# Side-chain changes in a minibinder against a Hydra centrosomal protein

A binder at this site must cover exposed hydrocarbon while accommodating the charged and polar groups beside it. Leucine, isoleucine and valine side chains lie among acidic residues and loops whose backbone offers hydrogen bonds. The target is centrosomal protein of 95 kDa-like from Hydra vulgaris, possibly a single domain of it, and the binder is a 63-residue minibinder that meets it with two helices.

Target sequence: MAISKSDDDLIGLANNIVDKLNLSPSILTINQCNHFFFVQVYESILGEKPPGLNSSPVSIEDQIHNVQVVVDSLATDVLDMDLSHIDVQGIVQQNKVQVKNLLEVFDGLLDCLLEELNYEDNFYECTKNKGDDQTKINNSNQN

Starting binder sequence: LMEQIEEMLARTQAKLRKVDAELRATRGDEEANRKLRAFKAKLQEAEALYEKVLRKRYRAANN

Predicted structure:
């Protein structure tokens, strides 16, 4: 099946998540990144369904609700982050940008859980940010 | 996944103890202490995340 380059990137991101969680089946099309998928990923990581999940979603409103409770729980219960940039209706309607936004949240969560933090990595990141800050500060001072 | 997160928590807690010792040893070196406190904050965030996820998974496993 021929797919666009942006679809390849999104499918690759989704399959990275699938592989880390040892889920099946692998993602072949963007349509598989639906409300069932995001609930499945949430449950695979957290060991339980998000609070308020509708166990038998039928309508599009049910689907929106189920993705919304996933996002809400990630934001307040898991990551303690503002996720208001995620448009749940867009995810249910298969908007690629919004699907990618939520995939990136899950990918970031798995990175936080599985990648070891080292002092040298933190130091290198601080150096990169310090370099960016120096550039910004120098521009301001040159006025 | 659970065993990996348990190992990561243990490693993070060991690093927190090491960072606390280094903060005491570098008292008076403001630059080193600032960098160590920044790293400590990231370790504490990771620790809280690991503990939160593990609590949820342990509860689910006992259902």
């Amino acid at each position: 099946m021929a797919i666009s380059k942006s679809d390849d990137d999104l499918i690759g991101l989704a399959n990275n998540i699938v592989d880390k969680l040892n889920l099946s089946p692998s993602i072949l099309t963007i349509n598989q990144c639906n409300h069932f998928f995001f609930v499945q990923v949430y449950e695979s990581i957290l060991g339980e369904k998000p609070p308020g999940l509708n166990s038998s979603p039928v309508s599009i409103e049910d689907q929106i609700h189920n993705v919304q409770v996933v996002v809400d729980s990630l934001a307040t219960d898991v990551l303690d982050m503002d996720l208001s940039h995620i448009d749940v209706q867009g995810i249910v309607q298969q908007n690629k940008v919004q699907v990618k936004n939520l995939l990136e949240v899950f990918d970031g969560l798995l990175d936080c859980l599985l990648e070891e933090l080292n002092y040298e990595d933190n130091f290198y990141e601080c150096t990169k940010n310090k370099g960016d800050d120096q550039t910004k500060i120098n521009n301001s001072n040159q006025n | 996944l659970m065993e990996q997160i348990e190992e990561m928590l243990a490693r993070t807690q060991a690093k927190l103890r090491k960072v606390d010792a280094e903060l005491r040893a570098t008292r008076g070196d403001e630059e080193a202490n600032r960098k160590l406190r920044a790293f400590k904050a990231k370790l504490q965030e990771a620790e809280a995340l690991y503990e939160k996820v593990l609590r949820k998974r342990y509860r689910a496993a006992n259902n």

All structures and outcomes here are computed, so each verdict reflects a model's view of the interface and no experiment. Every step introduces mutations into the parent sequence, meaning the best binder so far, and compares the result with it.

## 1. K35E, R59E and A60L

With K35E, R59E and A60L, all in helix 2, predicted affinity falls sharply. In the parent sequence, binder K35 lies against target Y119 and F123, R59 forms a salt bridge with target E48, and A60 rests on target G47. The variant has no reliable pose. A glutamate facing E48 may be repelled and a leucine may crowd G47, but the effects cannot be separated.

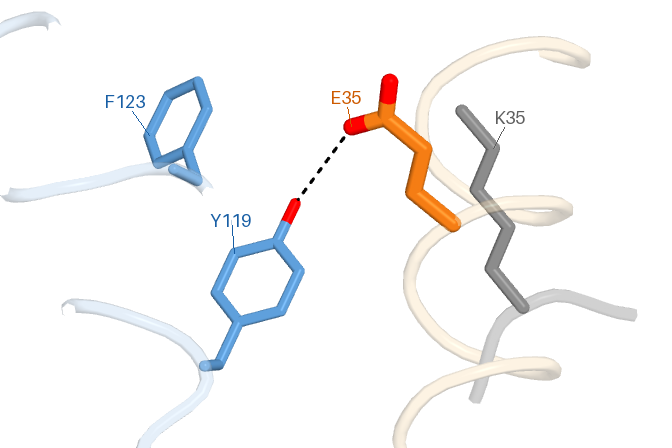
K35E near target Y119 and F123, with the old side chain in gray, the new one in orange and target residues in blue. Throughout, dashed lines are the polar contacts of just the one model drawn; a bond that most other predictions lack is treated as absent in the text.

## 2. K35R and R57Q

The helix 2 pair K35R and R57Q ranks better and is carried forward. Binder R35 keeps the lysine's contacts with target Y119 and F123. Binder Q57 still hydrogen bonds to the backbone of target I45 and touches L46, but gives up S44 and G47, while binder K52 loses its packing on target V78. These reduced contacts do not explain the gain.

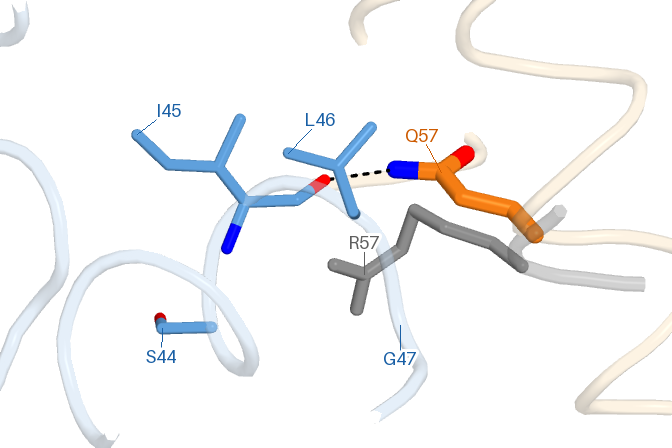
R57Q with target S44, I45, L46 and G47.

## 3. Y50H and Q57Y

Introducing Y50H and Q57Y into helix 2 is expected to hurt. Binder H50 stays on target L113 and adds a hydrogen bond to its backbone. Binder Y57 spreads over target I45, L46 and G47 and bonds to the S44 and I45 backbone, while binder A60 leaves G47. Burying a polar imidazole against leucine may carry a cost, although the added contacts give no clear reason for the decline.

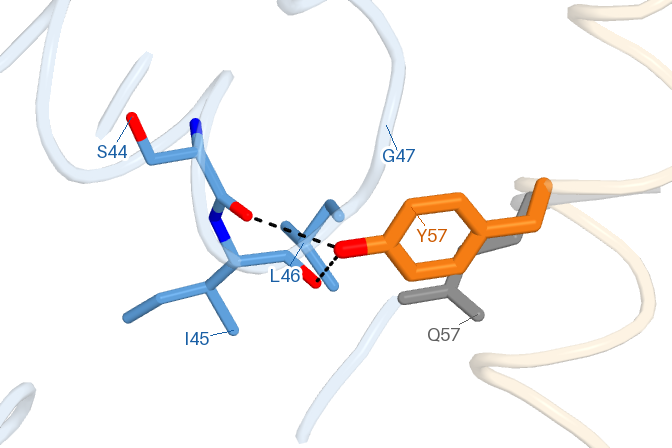
Q57Y beside target residues S44 to G47.

## 4. I5L and F39L

The variant with I5L in helix 1 and F39L in helix 2 is much less likely to bind, by the model. Binder I5 normally contacts target L113, and F39 lies across target L117, N118 and Y119. No dependable complex emerges for the variant. Leucine lacks the broad, flat face of phenylalanine and may cover that loop poorly, though the altered branching at position 5 could also matter.

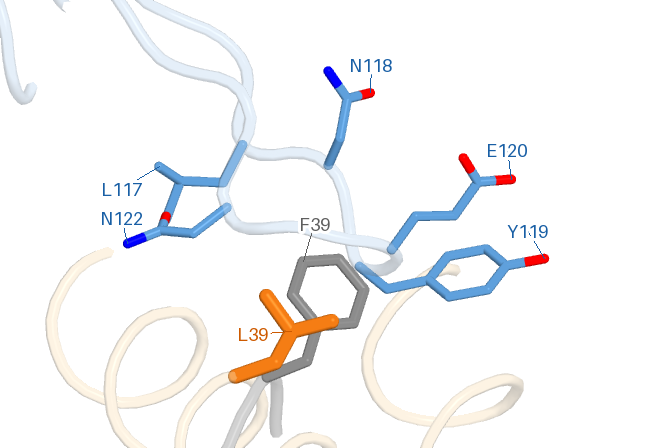
F39L with target L117, N118, Y119, E120 and N122.

## 5. R11Y and Y50V

Predicted affinity falls with R11Y in helix 1 and Y50V in helix 2. Binder Y11 replaces a salt bridge to target E116 with packing on that residue and a hydrogen bond to the L117 backbone. The smaller V50 still reaches target L113. The binder shifts, and its K15 also loses its salt bridge to E116, so leaving that carboxylate without these partners is a plausible cost.

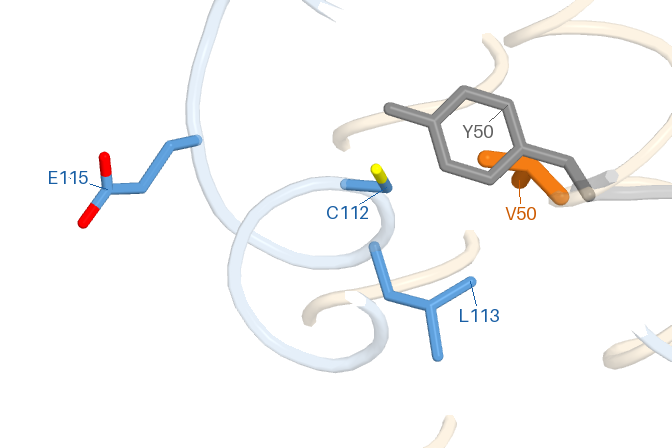
Y50V near target C112, L113 and E115.

## 6. L1M, Y50M and K56R

Together, L1M at the N-terminus and Y50M and K56R in helix 2 are expected to help, and all three enter the parent sequence. Binder M1 keeps target L114 and exchanges I45 for L21, while M50 remains on target L113. Binder R56 retains the contact with target L46 and the salt bridge to E48, trading a salt bridge with D77 for a hydrogen bond to target Y42.

Flexible methionines may adapt well to the leucine surface, and a guanidinium group can serve several polar partners at once. No mutation can be credited alone.

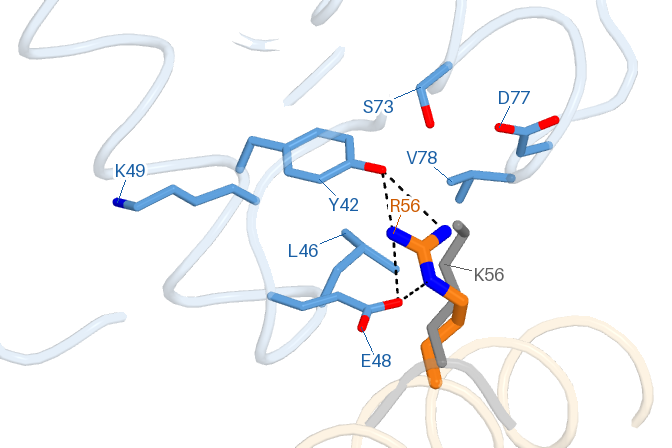
K56R among target Y42, L46, E48, K49, S73, D77 and V78.

## 7. Q4L and L49Y

Combining Q4L in helix 1 with L49Y in helix 2 ranks far worse. Binder Q4 only grazes target K20 and L114, whereas binder L49 sits in a nonpolar cluster of target V78, L109 and L113. The model cannot place the variant with confidence. A larger, hydroxyl-bearing ring may not fit that cluster, which makes L49Y the likelier cause.

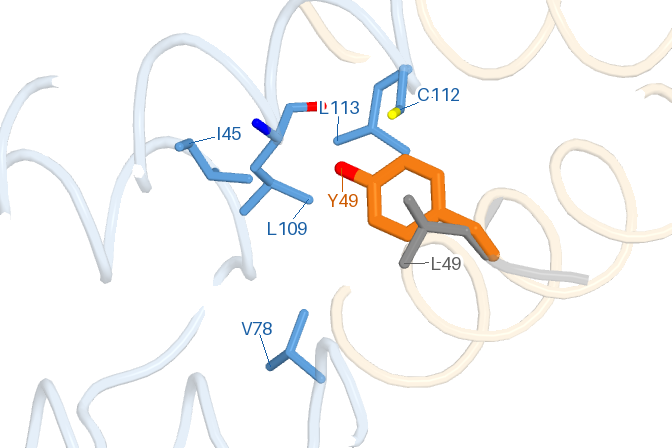
L49Y laid onto the parent sequence's pose, with target I45, V78, L109, C112 and L113.

## 8. R11N, K42I and K52L

R11N in helix 1, with K42I and K52L in helix 2, makes the design less likely to bind, by the model. Binder N11 loses the salt bridge to target E116, and L52 loses the lysine's hydrogen bond to the target V78 backbone. Binder position 42 remains marginal to target L117. Long, basic side chains thus give way to shorter, neutral ones, apparently with little packing in return.

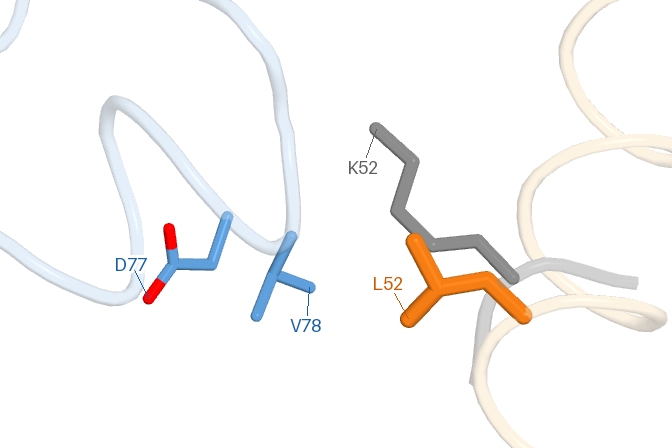
K52L next to target D77 and V78.

## 9. K15L, K42I and Q57R

A large drop in predicted affinity follows K15L in helix 1 with K42I and Q57R in helix 2. Binder K15 pairs with target E116 and hydrogen bonds to N118 and the L117 backbone. Leucine can do none of this and, in a shifted pose, lies on target Y119, E120 and F123. Binder I42 makes little contact, R57 regains target S44 and G47, and F39 slips off target L117. Removing the lysine probably frees the binder from its alignment on the loop.

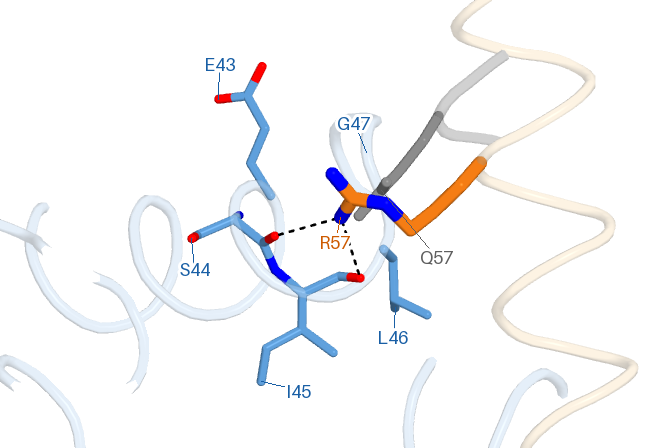
Q57R with target E43, S44, I45, L46 and G47.

## 10. F39M and R56K

The helix 2 mutations F39M and R56K rank far worse. Binder M39 keeps only target Y119, releasing L117 and N118. Binder K56 preserves the salt bridge to target E48 but loses the hydrogen bond to Y42. Since earlier parent sequences also have lysine here, the lost ring at position 39 seems the larger cost.

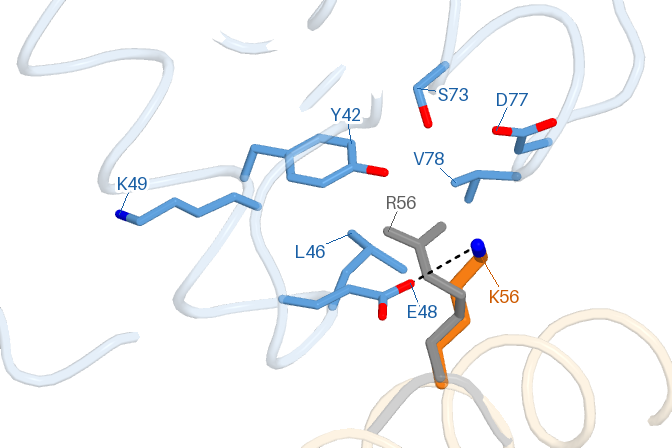
R56K among target Y42, L46, E48, K49, S73, D77 and V78.

## 11. F39L and A60P

F39L paired with A60P, both in helix 2, is expected to hurt greatly, and the pose becomes uncertain. The ring against target L117, N118 and Y119 is removed, as in step 4. Proline, which has no backbone NH, may also distort the helix where binder A60 meets target G47 and E48.

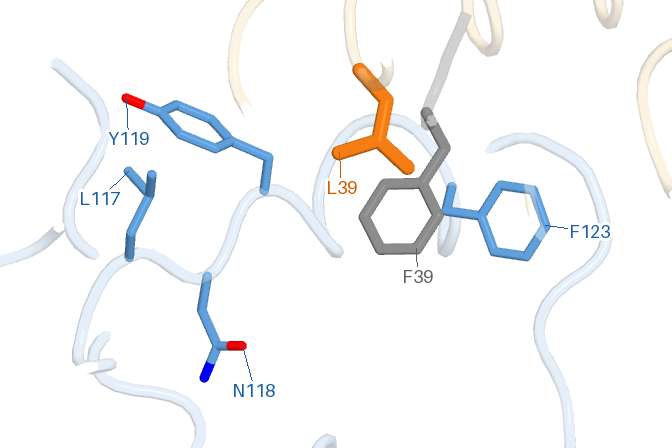
F39L with target L117, N118, Y119 and F123.

## 12. Q4N and A60V

Predicted affinity falls steeply with Q4N in helix 1 and A60V in helix 2, and no convincing pose is found. Binder Q4 has little contact to lose, but A60 lies directly against target G47 and E48. Glycine lets a helix approach closely, and a branched valine may obstruct that approach. Both replacements also favor helices less than the residues they displace.

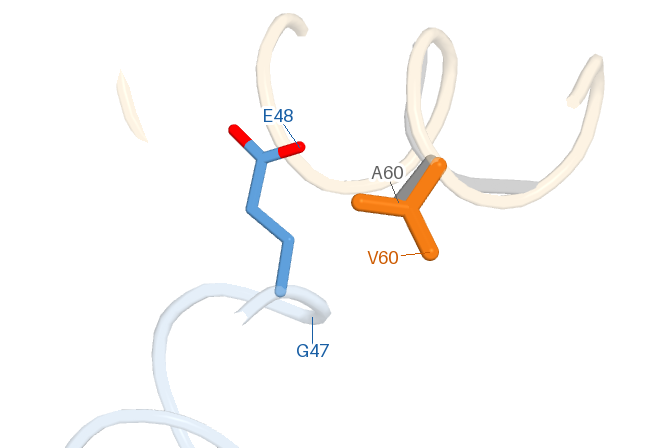
A60V superimposed on the parent sequence's pose, near target G47 and E48.

## 13. R56K and Q57M

With the neighboring helix 2 mutations R56K and Q57M, the design is far less likely to bind, by the model, which gives no trustworthy pose. In the parent sequence, binder R56 hydrogen bonds to target Y42 and Q57 to the target I45 backbone. Lysine lacks that first bond in step 10, and a methionine side chain cannot donate the second, so this end of the interface may be loosened.

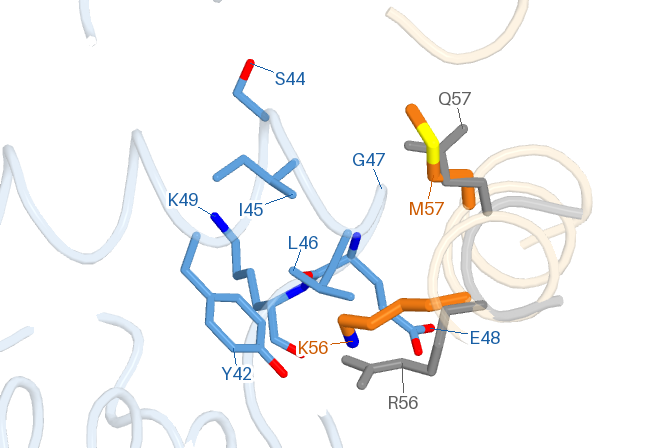
R56K and Q57M laid onto the parent sequence's pose, with target Y42 and S44 to K49.

## 14. M50F and R56L

M50F and R56L, both in helix 2, rank worse. Binder F50 stays on target L113. Binder L56 touches target L46 and D77 but forfeits the E48 salt bridge and the Y42 hydrogen bond, and binder K52 loses its bond to the target V78 backbone. A new salt bridge from binder R35 to target E120 apparently does not compensate for placing hydrocarbon among acidic groups.

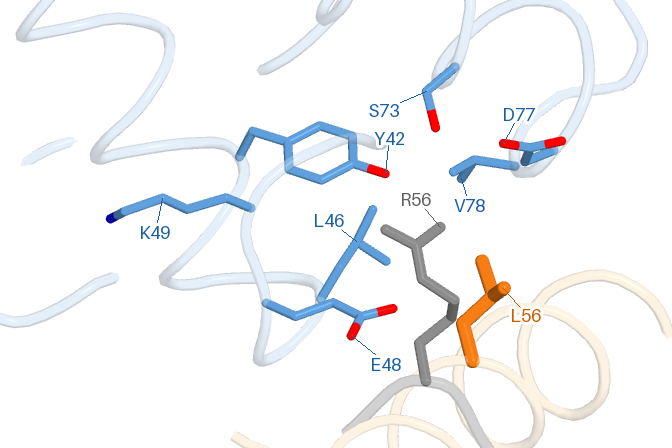
R56L among target Y42, L46, E48, K49, S73, D77 and V78.

## 15. R11Y and R35I

R11Y in helix 1 with R35I in helix 2 is expected to hurt. Binder Y11 merely brushes target L117, and I35 leaves target Y119 to lie on F123 and C126. As in step 5, both binder positions 11 and 15 lose their salt bridges to target E116. The repetition suggests that tyrosine at 11 disturbs its neighbor's pairing as well as removing its own.

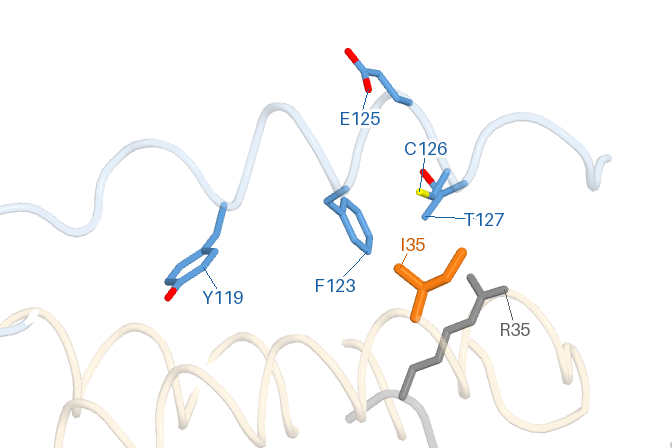
R35I with target Y119, F123, E125, C126 and T127.

## 16. A32F, K42L and Q57M

The helix 2 set A32F, K42L and Q57M lowers predicted affinity greatly and leaves the binder's placement unresolved. Binder A32 is at the fringe of target Y119 and F123, and K42 at the fringe of L117. Phenylalanine may be too bulky there, and Q57M again removes a hydrogen bond donor to the target I45 backbone. The cause cannot be assigned.

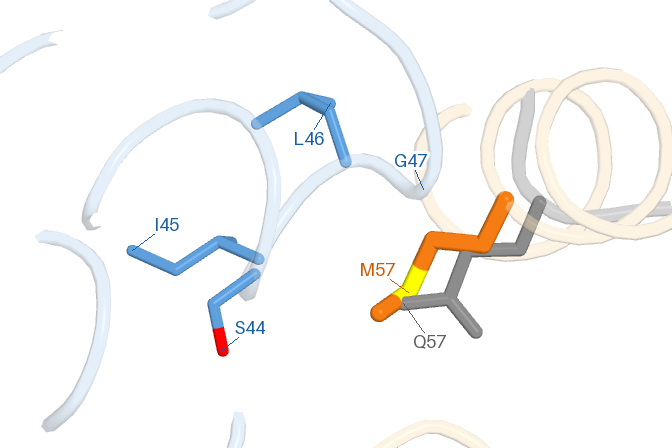
Q57M superimposed on the parent sequence's pose, beside target S44 to G47.

## 17. F39Y and A46R

Predicted affinity rises with F39Y and A46R in helix 2, and both are kept. Binder Y39 preserves the ring's contacts with target L117, N118 and Y119 and adds hydrogen bonds to the L117 and Y119 backbone. Where alanine scarcely reaches the target, binder R46 lies along C112 and L117 and bonds to the E115 backbone. Binder K42 now also meets L117. Both mutations combine packing with polar contacts to the same loop region, and either or both may account for the gain.

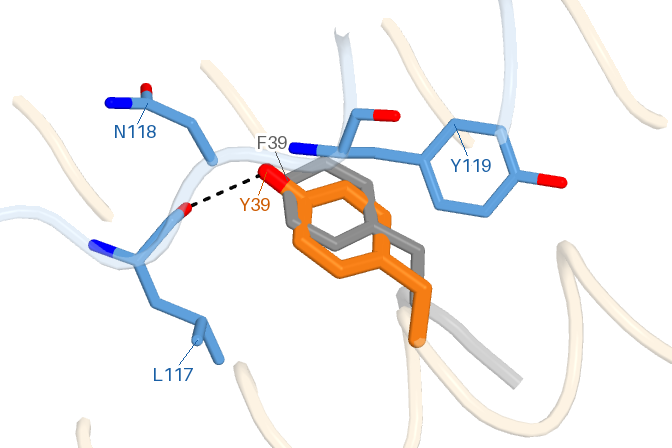
F39Y with target L117, N118 and Y119.

## What the predictions favor at this site

The best design is that of step 17, carrying L1M, K35R, F39Y, A46R, Y50M, K56R and R57Q. It ranks far better than the start, and its interface is predicted with confidence.

Final binder sequence: MMEQIEEMLARTQAKLRKVDAELRATRGDEEANRRLRAYKAKLQEREALMEKVLRRQYRAANN

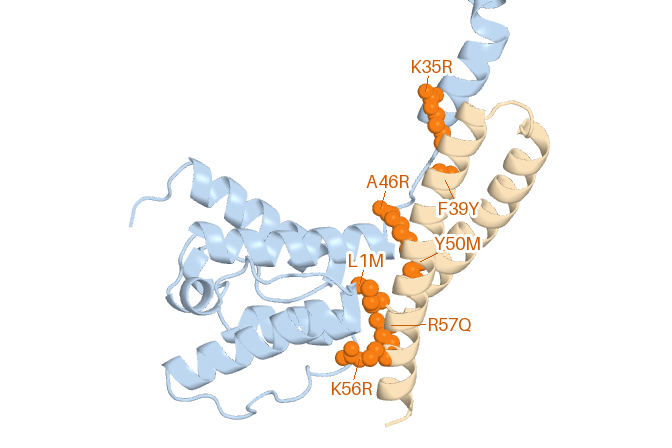
The final complex, with the target in pale blue, the binder in pale orange and side chains that differ from the start as orange spheres.

Because mutations arrive in groups, these preferences are inferences. The predictions favor a nonpolar center, with binder I5, L49, M50 and V53 around target L113, and M1 and M8 on target L114. Beside the target's E115 to Y119 stretch, they favor an aromatic ring at binder position 39 and side chains that reach the backbone, as Y39 and R46 do. Binder R35 and L36 cover target Y119.

Around that center, the predictions favor long hydrogen bond donors: binder R11 and K15 for target E116, K52 for the V78 backbone, R56 for Y42 and E48, and Q57 for the I45 backbone. Binder position 60, against target G47, appears to need a residue as small as alanine.

The predictions disfavor variants that lose the ring at binder position 39, enlarge 49 or 60, place methionine at 57, or replace the basic residues at 11, 15, 52 and 56 with neutral ones.